# Minibinder design against a DUF5615 domain-containing protein

The target is a bacterial DUF5615 domain-containing protein.

Target sequence: MRFLANENVPAAVVDRLRELGHDVAWIRVENPGWPDRKILQRAVTEDRILITFDKDFGALAFHAGLPASSGIILLRLNASSPEELATRVAAALESSITWAGCFAVVEDDRIRVRPLPGPRA

Starting minibinder: SNNDDMADMYRATAEYYAKILEENGPEALLEALANDLGKMKPKAKEAVKKYGPKAKPIEGLSVAELKGLNEDELEKVLDELEDIVESIVREAQ

Predicted structure:
């Protein structure tokens, strides 16, 4: 899959996903300090699923109606280390969930998935 | 595990659909739901177009009724809206 990792996603997560064969772009390296709106726009333009801890990306999609057609993964995992977080994220991505075009919340005990709004007139 | 972390997003989504129902009616709501569900349920748009007018009425969805709901209650509202489209897809089989 193709991902865009937000700035505060740890290197261990990015490295693990790349080792598994995913195409991961990383805001920390490529676009440090970008506002959330530009990050979301890049994700959609490049057809990358956004990985983030920041629920404000959901607000941009649902409240402000910004395009989010590539999908958003919101991390809500209580991992004790970046390596544990990387293991938990990699395991979640093995599920049969439709990640692209969805808003997914990855929690310790479940993954909650909702459709993202389509294009609005 | 659940608290109010997601409640604002679920409320905004439910209010979006409630406004469509209030302003444009149940057929417009079904179309919006089918469009938004399209990646998860590829047959939803065609099924709603063909069978949507025969679906059960949508009841109890208004911005005012959503105002006091917690995260779990809002999630249930969204589940029920998705189930309406799912039932239409199932009848189209």
């Amino acid at each position: 899959m193709r991902f865009l990792a937000n700035e505060n996603v740890p290197a261990a997560v990015v490295d693990r996903l790349r080792e598994l064969g995913h195409d991961v772009a990383w805001i920390r390296v490529e676009n440090p300090g970008w506002p959330d709106r530009k990050i979301l726009q890049r994700a959609v333009t490049e057809d990358r699923i956004l990985i983030t801890f920041d629920k404000d990306f959901g607000a941009l999609a649902f409240h402000a109606g910004l395009p989010a057609s590539s999908g958003i993964i919101l991390l809500r995992l209580n991992a004790s280390s970046p390596e544990e977080l990387a293991t938990r994220v990699a395991a979640a991505l093995e599920s049969s969930i439709t990640w692209a075009g969805c808003f997914a919340v990855v929690e310790d005990d479940r993954i909650r998935v909702r459709p993202l709004p389509g294009p609005r007139a | 595990s659940n608290n109010d972390d997601m409640a604002d997003m679920y409320r905004a989504t439910a209010e979006y659909y409630a406004k469509i129902l209030e302003e444009n009616g149940p057929e417009a709501l079904l179309e919006a739901l089918a469009n938004d569900l399209g990646k998860m349920k590829p047959k939803a748009k065609e099924a709603v177009k063909k069978y949507g007018p025969k679906a059960k009425p949508i009841e109890g969805l208004s911005v005012a009724e959503l105002k006091g709901l917690n995260e779990d209650e809002l999630e249930k509202v969204l589940d029920e809206l998705e189930d309406i489209v799912e039932s239409i897809v199932r009848e189209a089989q």

All structures and binding outcomes here are computer predictions, and none has been measured.

## Helices 1 and 2 against Phe62 and Cys102

The variant replacing the binder's threonine 13 with methionine and alanine 32 with serine shows greatly improved predicted binding. The starting design has no reliable placement, but now Met13 rests against target Gly58, Phe62 and Phe103, while Ser32 only grazes target Arg120. A flexible, nonpolar side chain plausibly suits this aromatic patch, though neither replacement is tested alone. Both carry forward into the current lead.

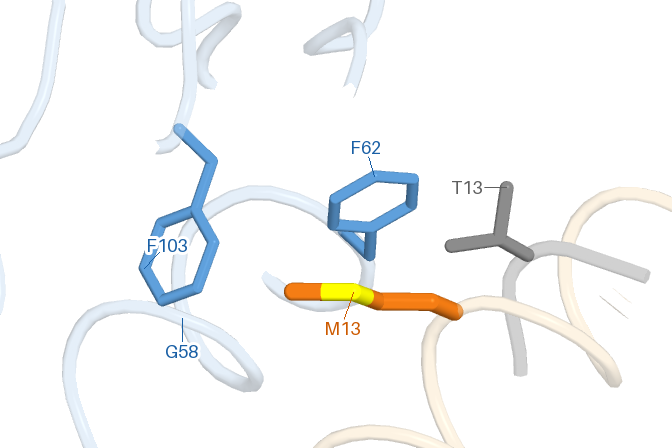
Threonine 13 to methionine beside target Gly58, Phe62 and Phe103, with the old side chain gray, the new one orange and target residues blue. Each close-up shows one of several predicted models, with close polar atoms joined by dashes; the discussion ignores those that don't recur across predictions.

Alanine 12 to leucine with methionine 40 to arginine is a large predicted loss for binding. Leu12 keeps alanine's contacts with target Ala59 and His63. Met40 lies against target Cys102, Val113, Arg114 and Pro115, whereas Arg40 reaches only Thr98 and Cys102. Binder Met13 also trades target Gly58 and Phe103 for Arg114, so the cost could arise in either helix.

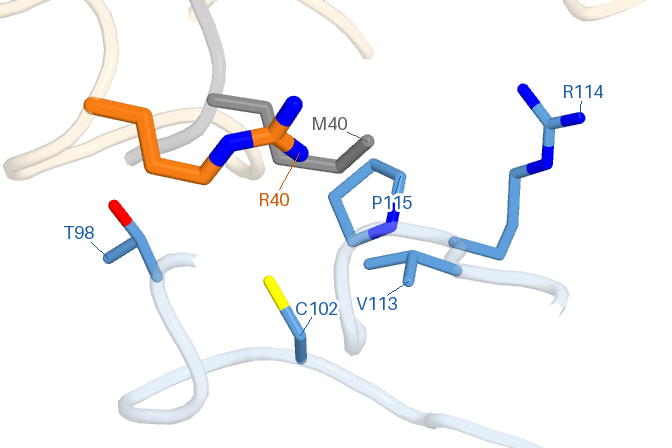
Methionine 40 to arginine, with target Thr98, Cys102 and Val113 to Pro115.

Methionine 40 to arginine with glutamate 75 to aspartate yields a binder predicted to grip much less firmly than the current lead. Asp75 preserves the salt bridges to target Arg112 and Arg114. Arg40 again leaves target Val113 through Pro115, and binder Met9 loses target Lys55 and Leu74. The lost packing seems a likelier cause than the shorter acid.

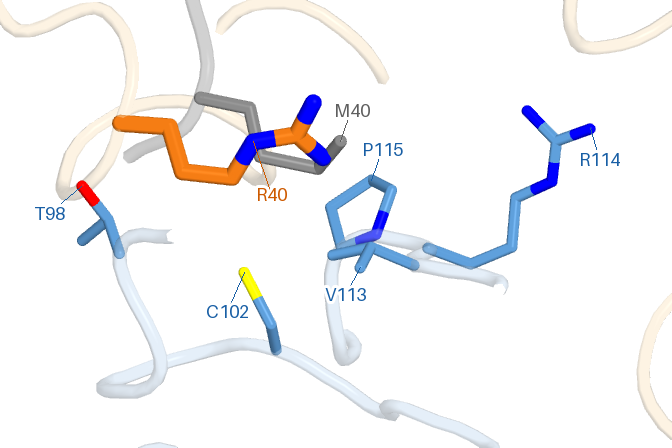
Methionine 40 to arginine in the Asp75 variant, with target Thr98, Cys102 and Val113 to Pro115.

With methionine 13 to tryptophan and asparagine 35 to lysine in place, predicted binding is weaker than for the current lead. Trp13 keeps methionine's partners and adds target Arg114, Leu116 and Pro117, while Lys35 gives up a faint contact with the target's tail. However, binder Met6 loses target Val105, and Met9 loses Lys55 and Leu74. The bulky ring may gain its contacts by unseating the start of helix 1.

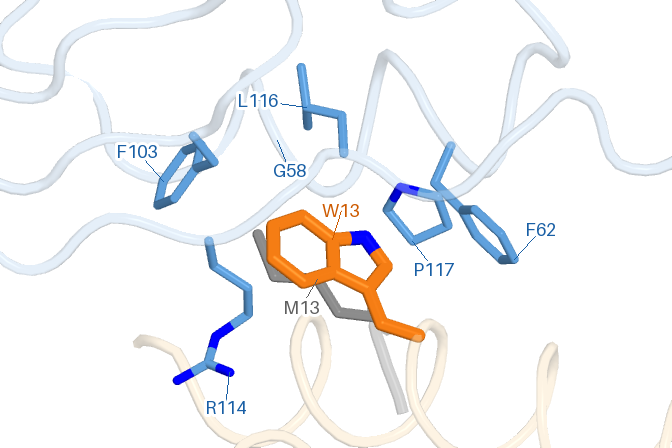
Methionine 13 to tryptophan among target Gly58, Phe62, Phe103, Arg114, Leu116 and Pro117.

## Helix 1 and the acidic face of helix 5

The predicted affinity conferred by methionine 6 to glutamine with methionine 9 to leucine trails far behind that of the current lead, and the model cannot place the binder reliably. In the lead, Met6 covers target Leu74 and Val105, and Met9 meets Lys55, Gly58, Leu74 and Phi­lic-free aromatic Phe103. A polar amide may suit that greasy surface poorly, though leucine's shape could also contribute.

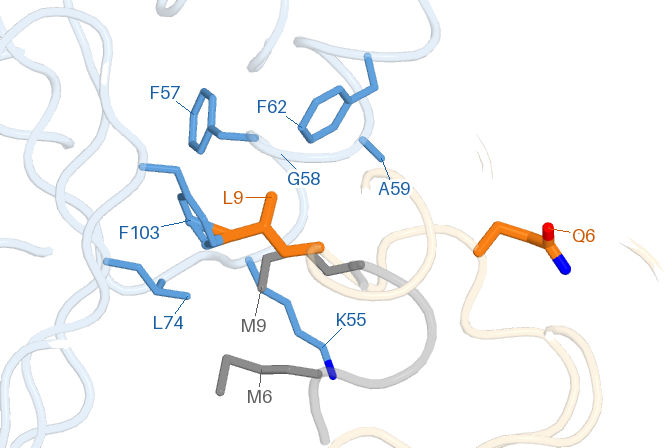
Methionine 6 to glutamine and methionine 9 to leucine, near target Lys55, Gly58, Leu74 and Phe103.

After methionine 9 to glutamine, tyrosine 16 to lysine, glutamate 75 to isoleucine and aspartate 79 to glutamate, predicted affinity stands far below that of the current lead. No dependable pose remains. Besides making position 9 polar, the variant removes Tyr16, which touches target Phe62 and Pro117 and hydrogen-bonds to Arg120. It also removes the charge facing target Arg112 and Arg114 and lengthens another acid paired with Arg114. Any of these could matter.

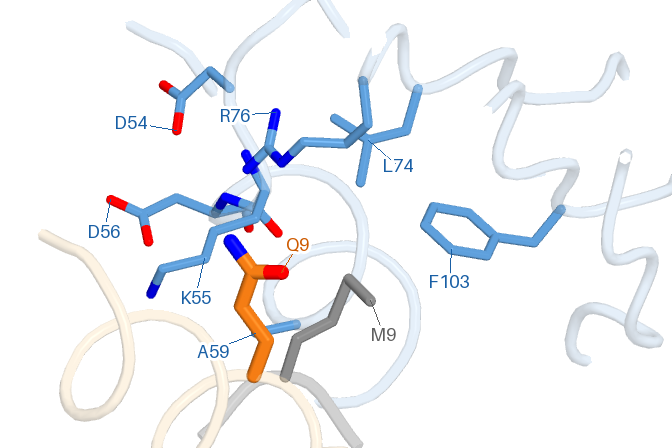
Methionine 9 to glutamine, laid onto the earlier pose near target Lys55, Leu74 and Phe103.

The variant combining aspartate 5 to tryptophan, methionine 9 to valine, alanine 12 to threonine and leucine 78 to glutamate shows sharply reduced predicted binding, with its position uncertain. Tryptophan cannot reproduce Asp5's salt bridge to target Arg76, and valine has less reach than methionine. The other replacements put polar groups where nonpolar ones meet target Ala59, His63 and Arg114. Their effects cannot be separated.

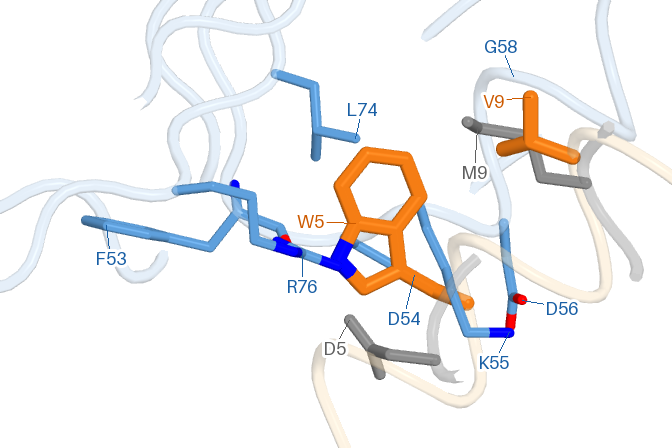
Aspartate 5 to tryptophan and methionine 9 to valine, laid onto the earlier pose near target Lys55, Gly58, Leu74 and Arg76.

Tyrosine 17 to tryptophan with glutamate 82 to arginine is a heavy loss for predicted binding. Tyr17 touches target Phe62, and Glu82 pairs with target Arg114 and rests on Pro115. Neither new residue holds a steady contact, and the binder shifts. Putting a positive charge opposite Arg114 probably turns attraction into repulsion.

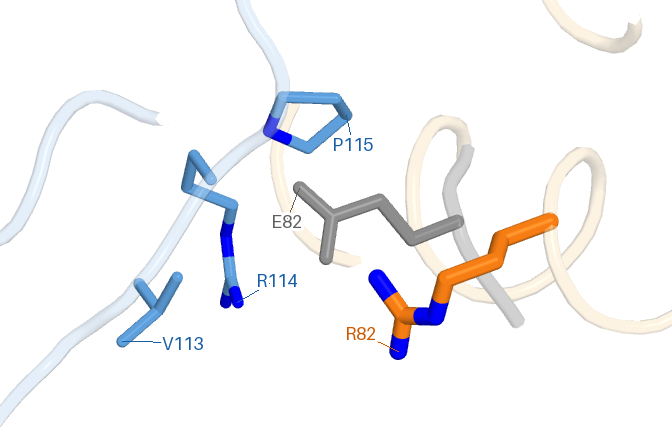
Glutamate 82 to arginine beside target Val113, Arg114 and Pro115.

Tyrosine 10 to tryptophan with alanine 12 to glutamine yields a binder expected to grip far less firmly than the current lead, with no trustworthy placement. Tyr10 only brushes target Val105 and Arg114, while Ala12 sits against target Ala59 and His63. The larger ring may not fit, or glutamine may be too polar for its site.

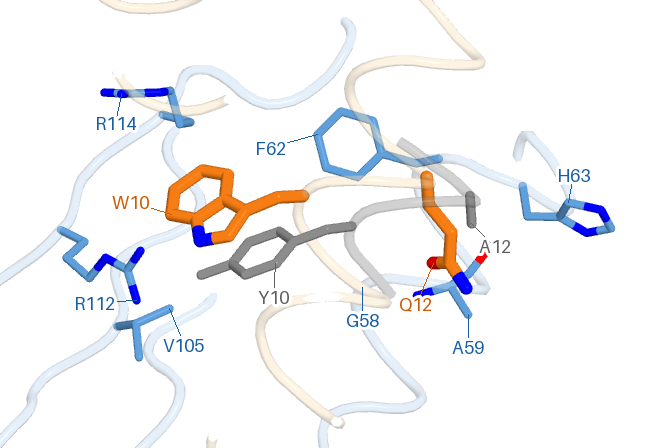
Tyrosine 10 to tryptophan and alanine 12 to glutamine, near target Ala59, His63, Val105 and Arg114.

With aspartate 5 to leucine and glutamate 75 to glutamine in place, predicted binding is much weaker than for the current lead, and the pose is again unresolved. These replacements remove the charges that pair with target Arg76, Arg112 and Arg114. Glutamine nearly matches glutamate in size, which suggests that charge matters at one or both positions.

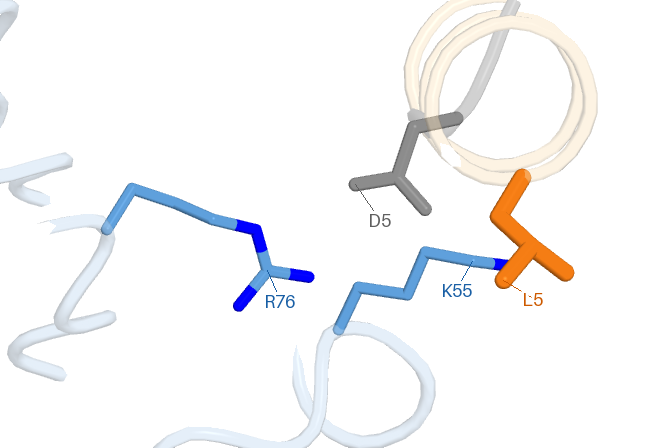
Aspartate 5 to leucine, laid onto the earlier pose beside target Lys55 and Arg76.

The modelled affinity conferred by methionine 9 to valine with methionine 13 to tryptophan trails that of the current lead. Val9 retains only target Gly58. Trp13 hydrogen-bonds to that glycine's backbone and reaches target Arg114 and Pro117, but leaves Phe62. Binder Asp5 loses its salt bridge too, so the larger residue apparently does not compensate for the smaller one. The lead still carries only Met13 and Ser32 as replacements.

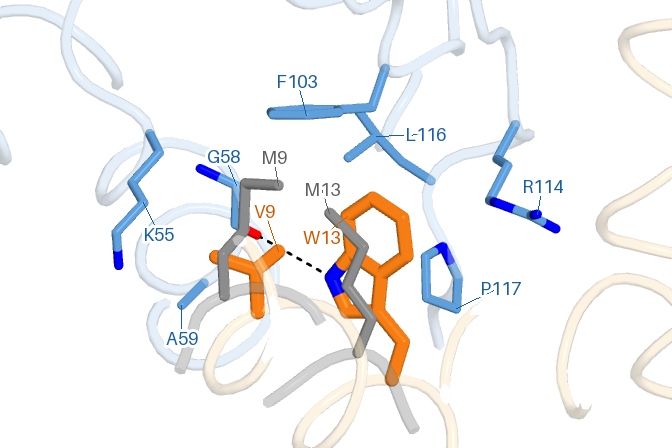
Methionine 9 to valine and methionine 13 to tryptophan, near target Lys55, Gly58, Phe103, Arg114 and Pro117.

## Helix 2 against Cys102 and the target's tail

After alanine 12 to leucine, serine 32 back to alanine, methionine 40 to arginine and glutamate 91 to leucine, predicted affinity stands above that of the current lead. Leu12 touches target Ala59. Arg40 meets target Thr98 and Cys102 and this time retains Val113, while binder Glu71 gains a salt bridge to target Arg112.

Leu12 and Arg40 fared badly as a pair earlier, and the contacts do not explain the reversal: Ala32 barely reaches the target, and Leu91 makes no lasting contact. An indirect effect on the binder's helices is possible. All four replacements carry forward.

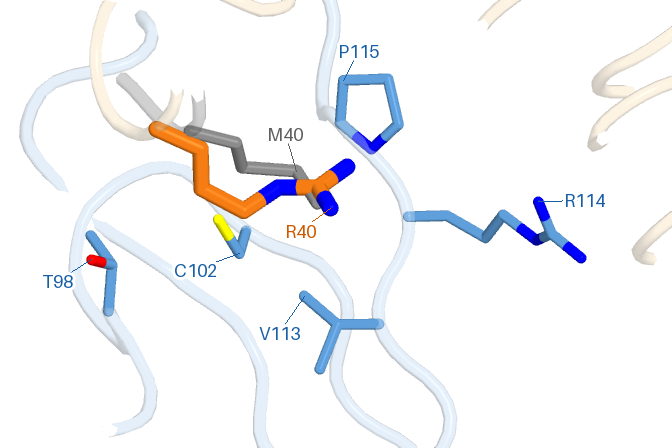
Methionine 40 to arginine in the Leu91 variant, with target Thr98, Cys102 and Val113 to Pro115.

The variant with alanine 32 to glutamine and arginine 40 to tyrosine shows greatly reduced predicted binding. Gln32 leans on target Arg120 and hydrogen-bonds to the backbone of Ala121, while Tyr40 exchanges target Thr98 for Pro115. These contacts offer no clear cause, and they show that touching more of the target need not help.

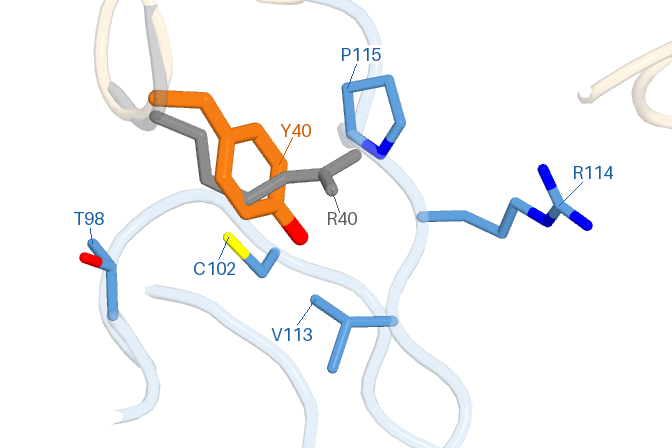
Arginine 40 to tyrosine, with target Thr98, Cys102 and Val113 to Pro115.

## Helix 1 along Lys55 and Phe103

Methionine 9 to valine with methionine 13 to tryptophan, now made on the lead containing Arg40, is a large predicted loss for binding. Val9 keeps target Gly58 but abandons Lys55, Ala59 and Phe103. Trp13 adds target Gly58 and Pro117, yet binder Asp5 again loses target Arg76. The repetition suggests that this pair seats helix 1 poorly.

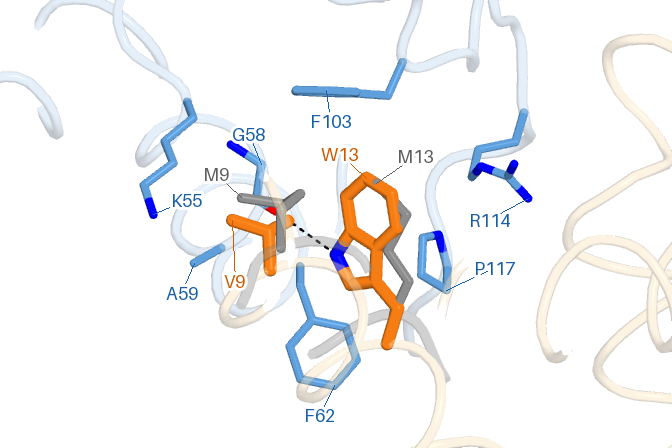
Methionine 9 to valine and methionine 13 to tryptophan, near target Lys55, Gly58, Ala59, Phe62 and Phe103.

Methionine 6 to leucine with methionine 9 to isoleucine yields a binder predicted to grip more firmly than the current lead. Leu6 keeps target Leu74 and Val105 and adds Lys55. Unlike valine, Ile9 preserves contact with target Lys55, Gly58, Ala59 and Phe103. These nonpolar side chains may cover the surface with less flexibility to lose than methionine, though their contributions are not separated. Both join the lead.

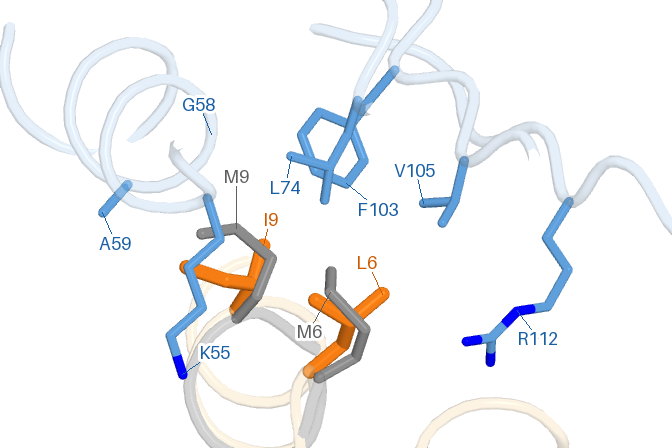
Methionine 6 to leucine and methionine 9 to isoleucine, near target Lys55, Gly58, Ala59, Leu74, Phe103 and Val105.

With methionine 13 to isoleucine and glutamate 71 to aspartate in place, computed binding is weaker than for the current lead. Ile13 touches the same target residues as methionine: Phe62, Phe103 and Arg114. Asp71 switches its salt bridge from target Arg112 to Arg110, and binder Leu6 slips off target Lys55 and Leu74. Either the branched side chain or the shorter acid could be responsible.

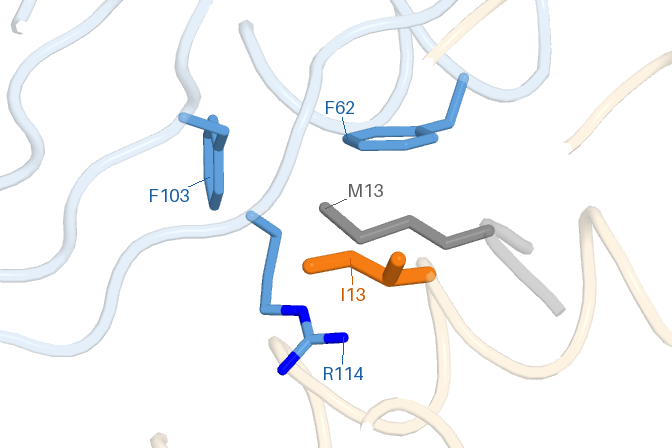
Methionine 13 to isoleucine beside target Phe62, Phe103 and Arg114.

## Helix 5 against Arg112 and Arg114

The predicted affinity conferred by glycine 38 to alanine with glutamate 75 to aspartate roughly equals that of the current lead. Position 38 has no steady target contact in either form. Asp75 keeps the salt bridges to target Arg112 and Arg114 and the backbone hydrogen bond to Arg114, suggesting that charge matters more than length here. Neither replacement is kept.

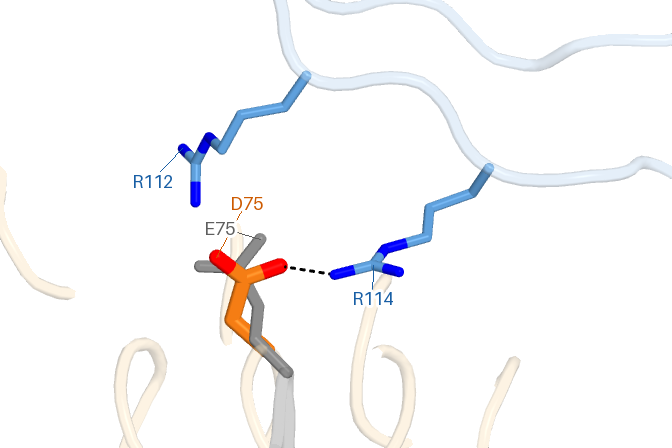
Glutamate 75 to aspartate, with target Arg112 and Arg114.

After leucine 78 to glutamine and aspartate 79 to serine, predicted affinity stands far below that of the current lead. Gln78 still lies against target Arg114, but Ser79 offers only a hydrogen bond in place of a salt bridge. Binder Glu82 also loses its bridge to Arg114, and Leu6 leaves target Lys55 and Leu74. Weakening the acidic cluster around this arginine is a likely cause, although the more polar residue at 78 may contribute.

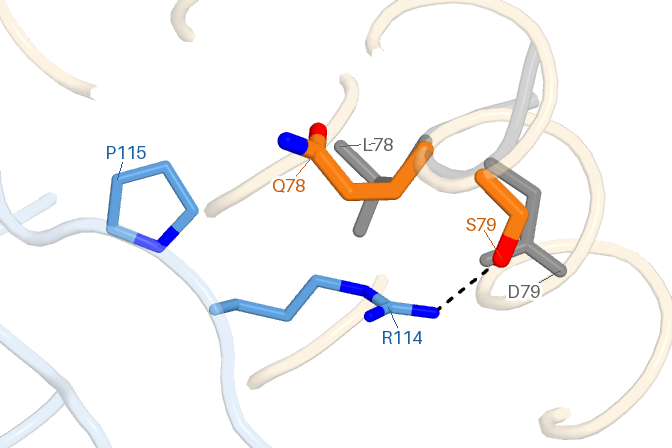
Leucine 78 to glutamine and aspartate 79 to serine, beside target Arg114 and Pro115.

## The whole complex

The best design overall is the lead that gained Leu6 and Ile9 and also carries Leu12, Met13, Arg40 and Leu91. Its interface is confidently modelled, and its predicted binding is far better than that of the start.

Final sequence: SNNDDLADIYRLMAEYYAKILEENGPEALLEALANDLGKRKPKAKEAVKKYGPKAKPIEGLSVAELKGLNEDELEKVLDELEDIVESIVRLAQ

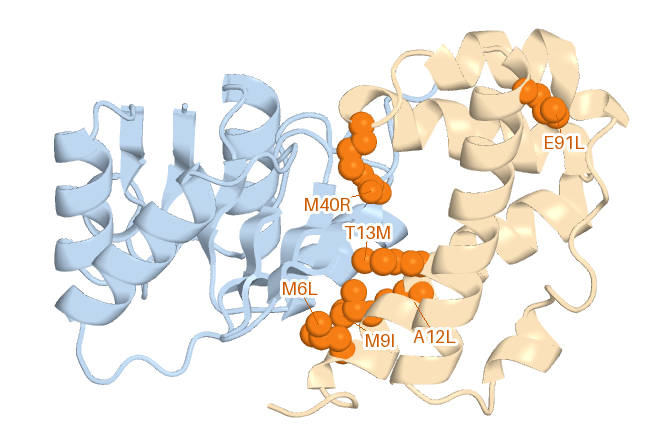
The final complex, with the target pale blue, the binder pale orange and side chains that differ from the start as orange spheres.

## What the target wants from a binder

The predictions favor a nonpolar face on helix 1, with medium-sized side chains. Binder Leu6 covers target Leu74 and Val105, Ile9 and Met13 flank target Phe103, and Leu12 meets target Ala59 and His63. Binder Tyr16 extends this face to target Phe62 and Pro117.

They also favor acids opposite the target's basic residues. Binder Asp5 and Asp8 pair with target Arg76 and Lys55, respectively. On helix 5, Glu71, Glu75, Asp79 and Glu82 surround target Arg112 and Arg114, supported by nonpolar Leu78, and either acid appears acceptable at 75. On helix 2, Asp36 and Leu37 hold the target's Pro115 to Gly118 stretch, while Arg40 lies against target Cys102 and Val113 but is favored only in some combinations.

The predictions argue against removing or reversing the acidic charges, placing polar residues at binder positions 6, 9 or 12, shrinking position 9 to valine, or enlarging position 13 to tryptophan. Because every variant combines replacements, these preferences are inferences from recurring patterns.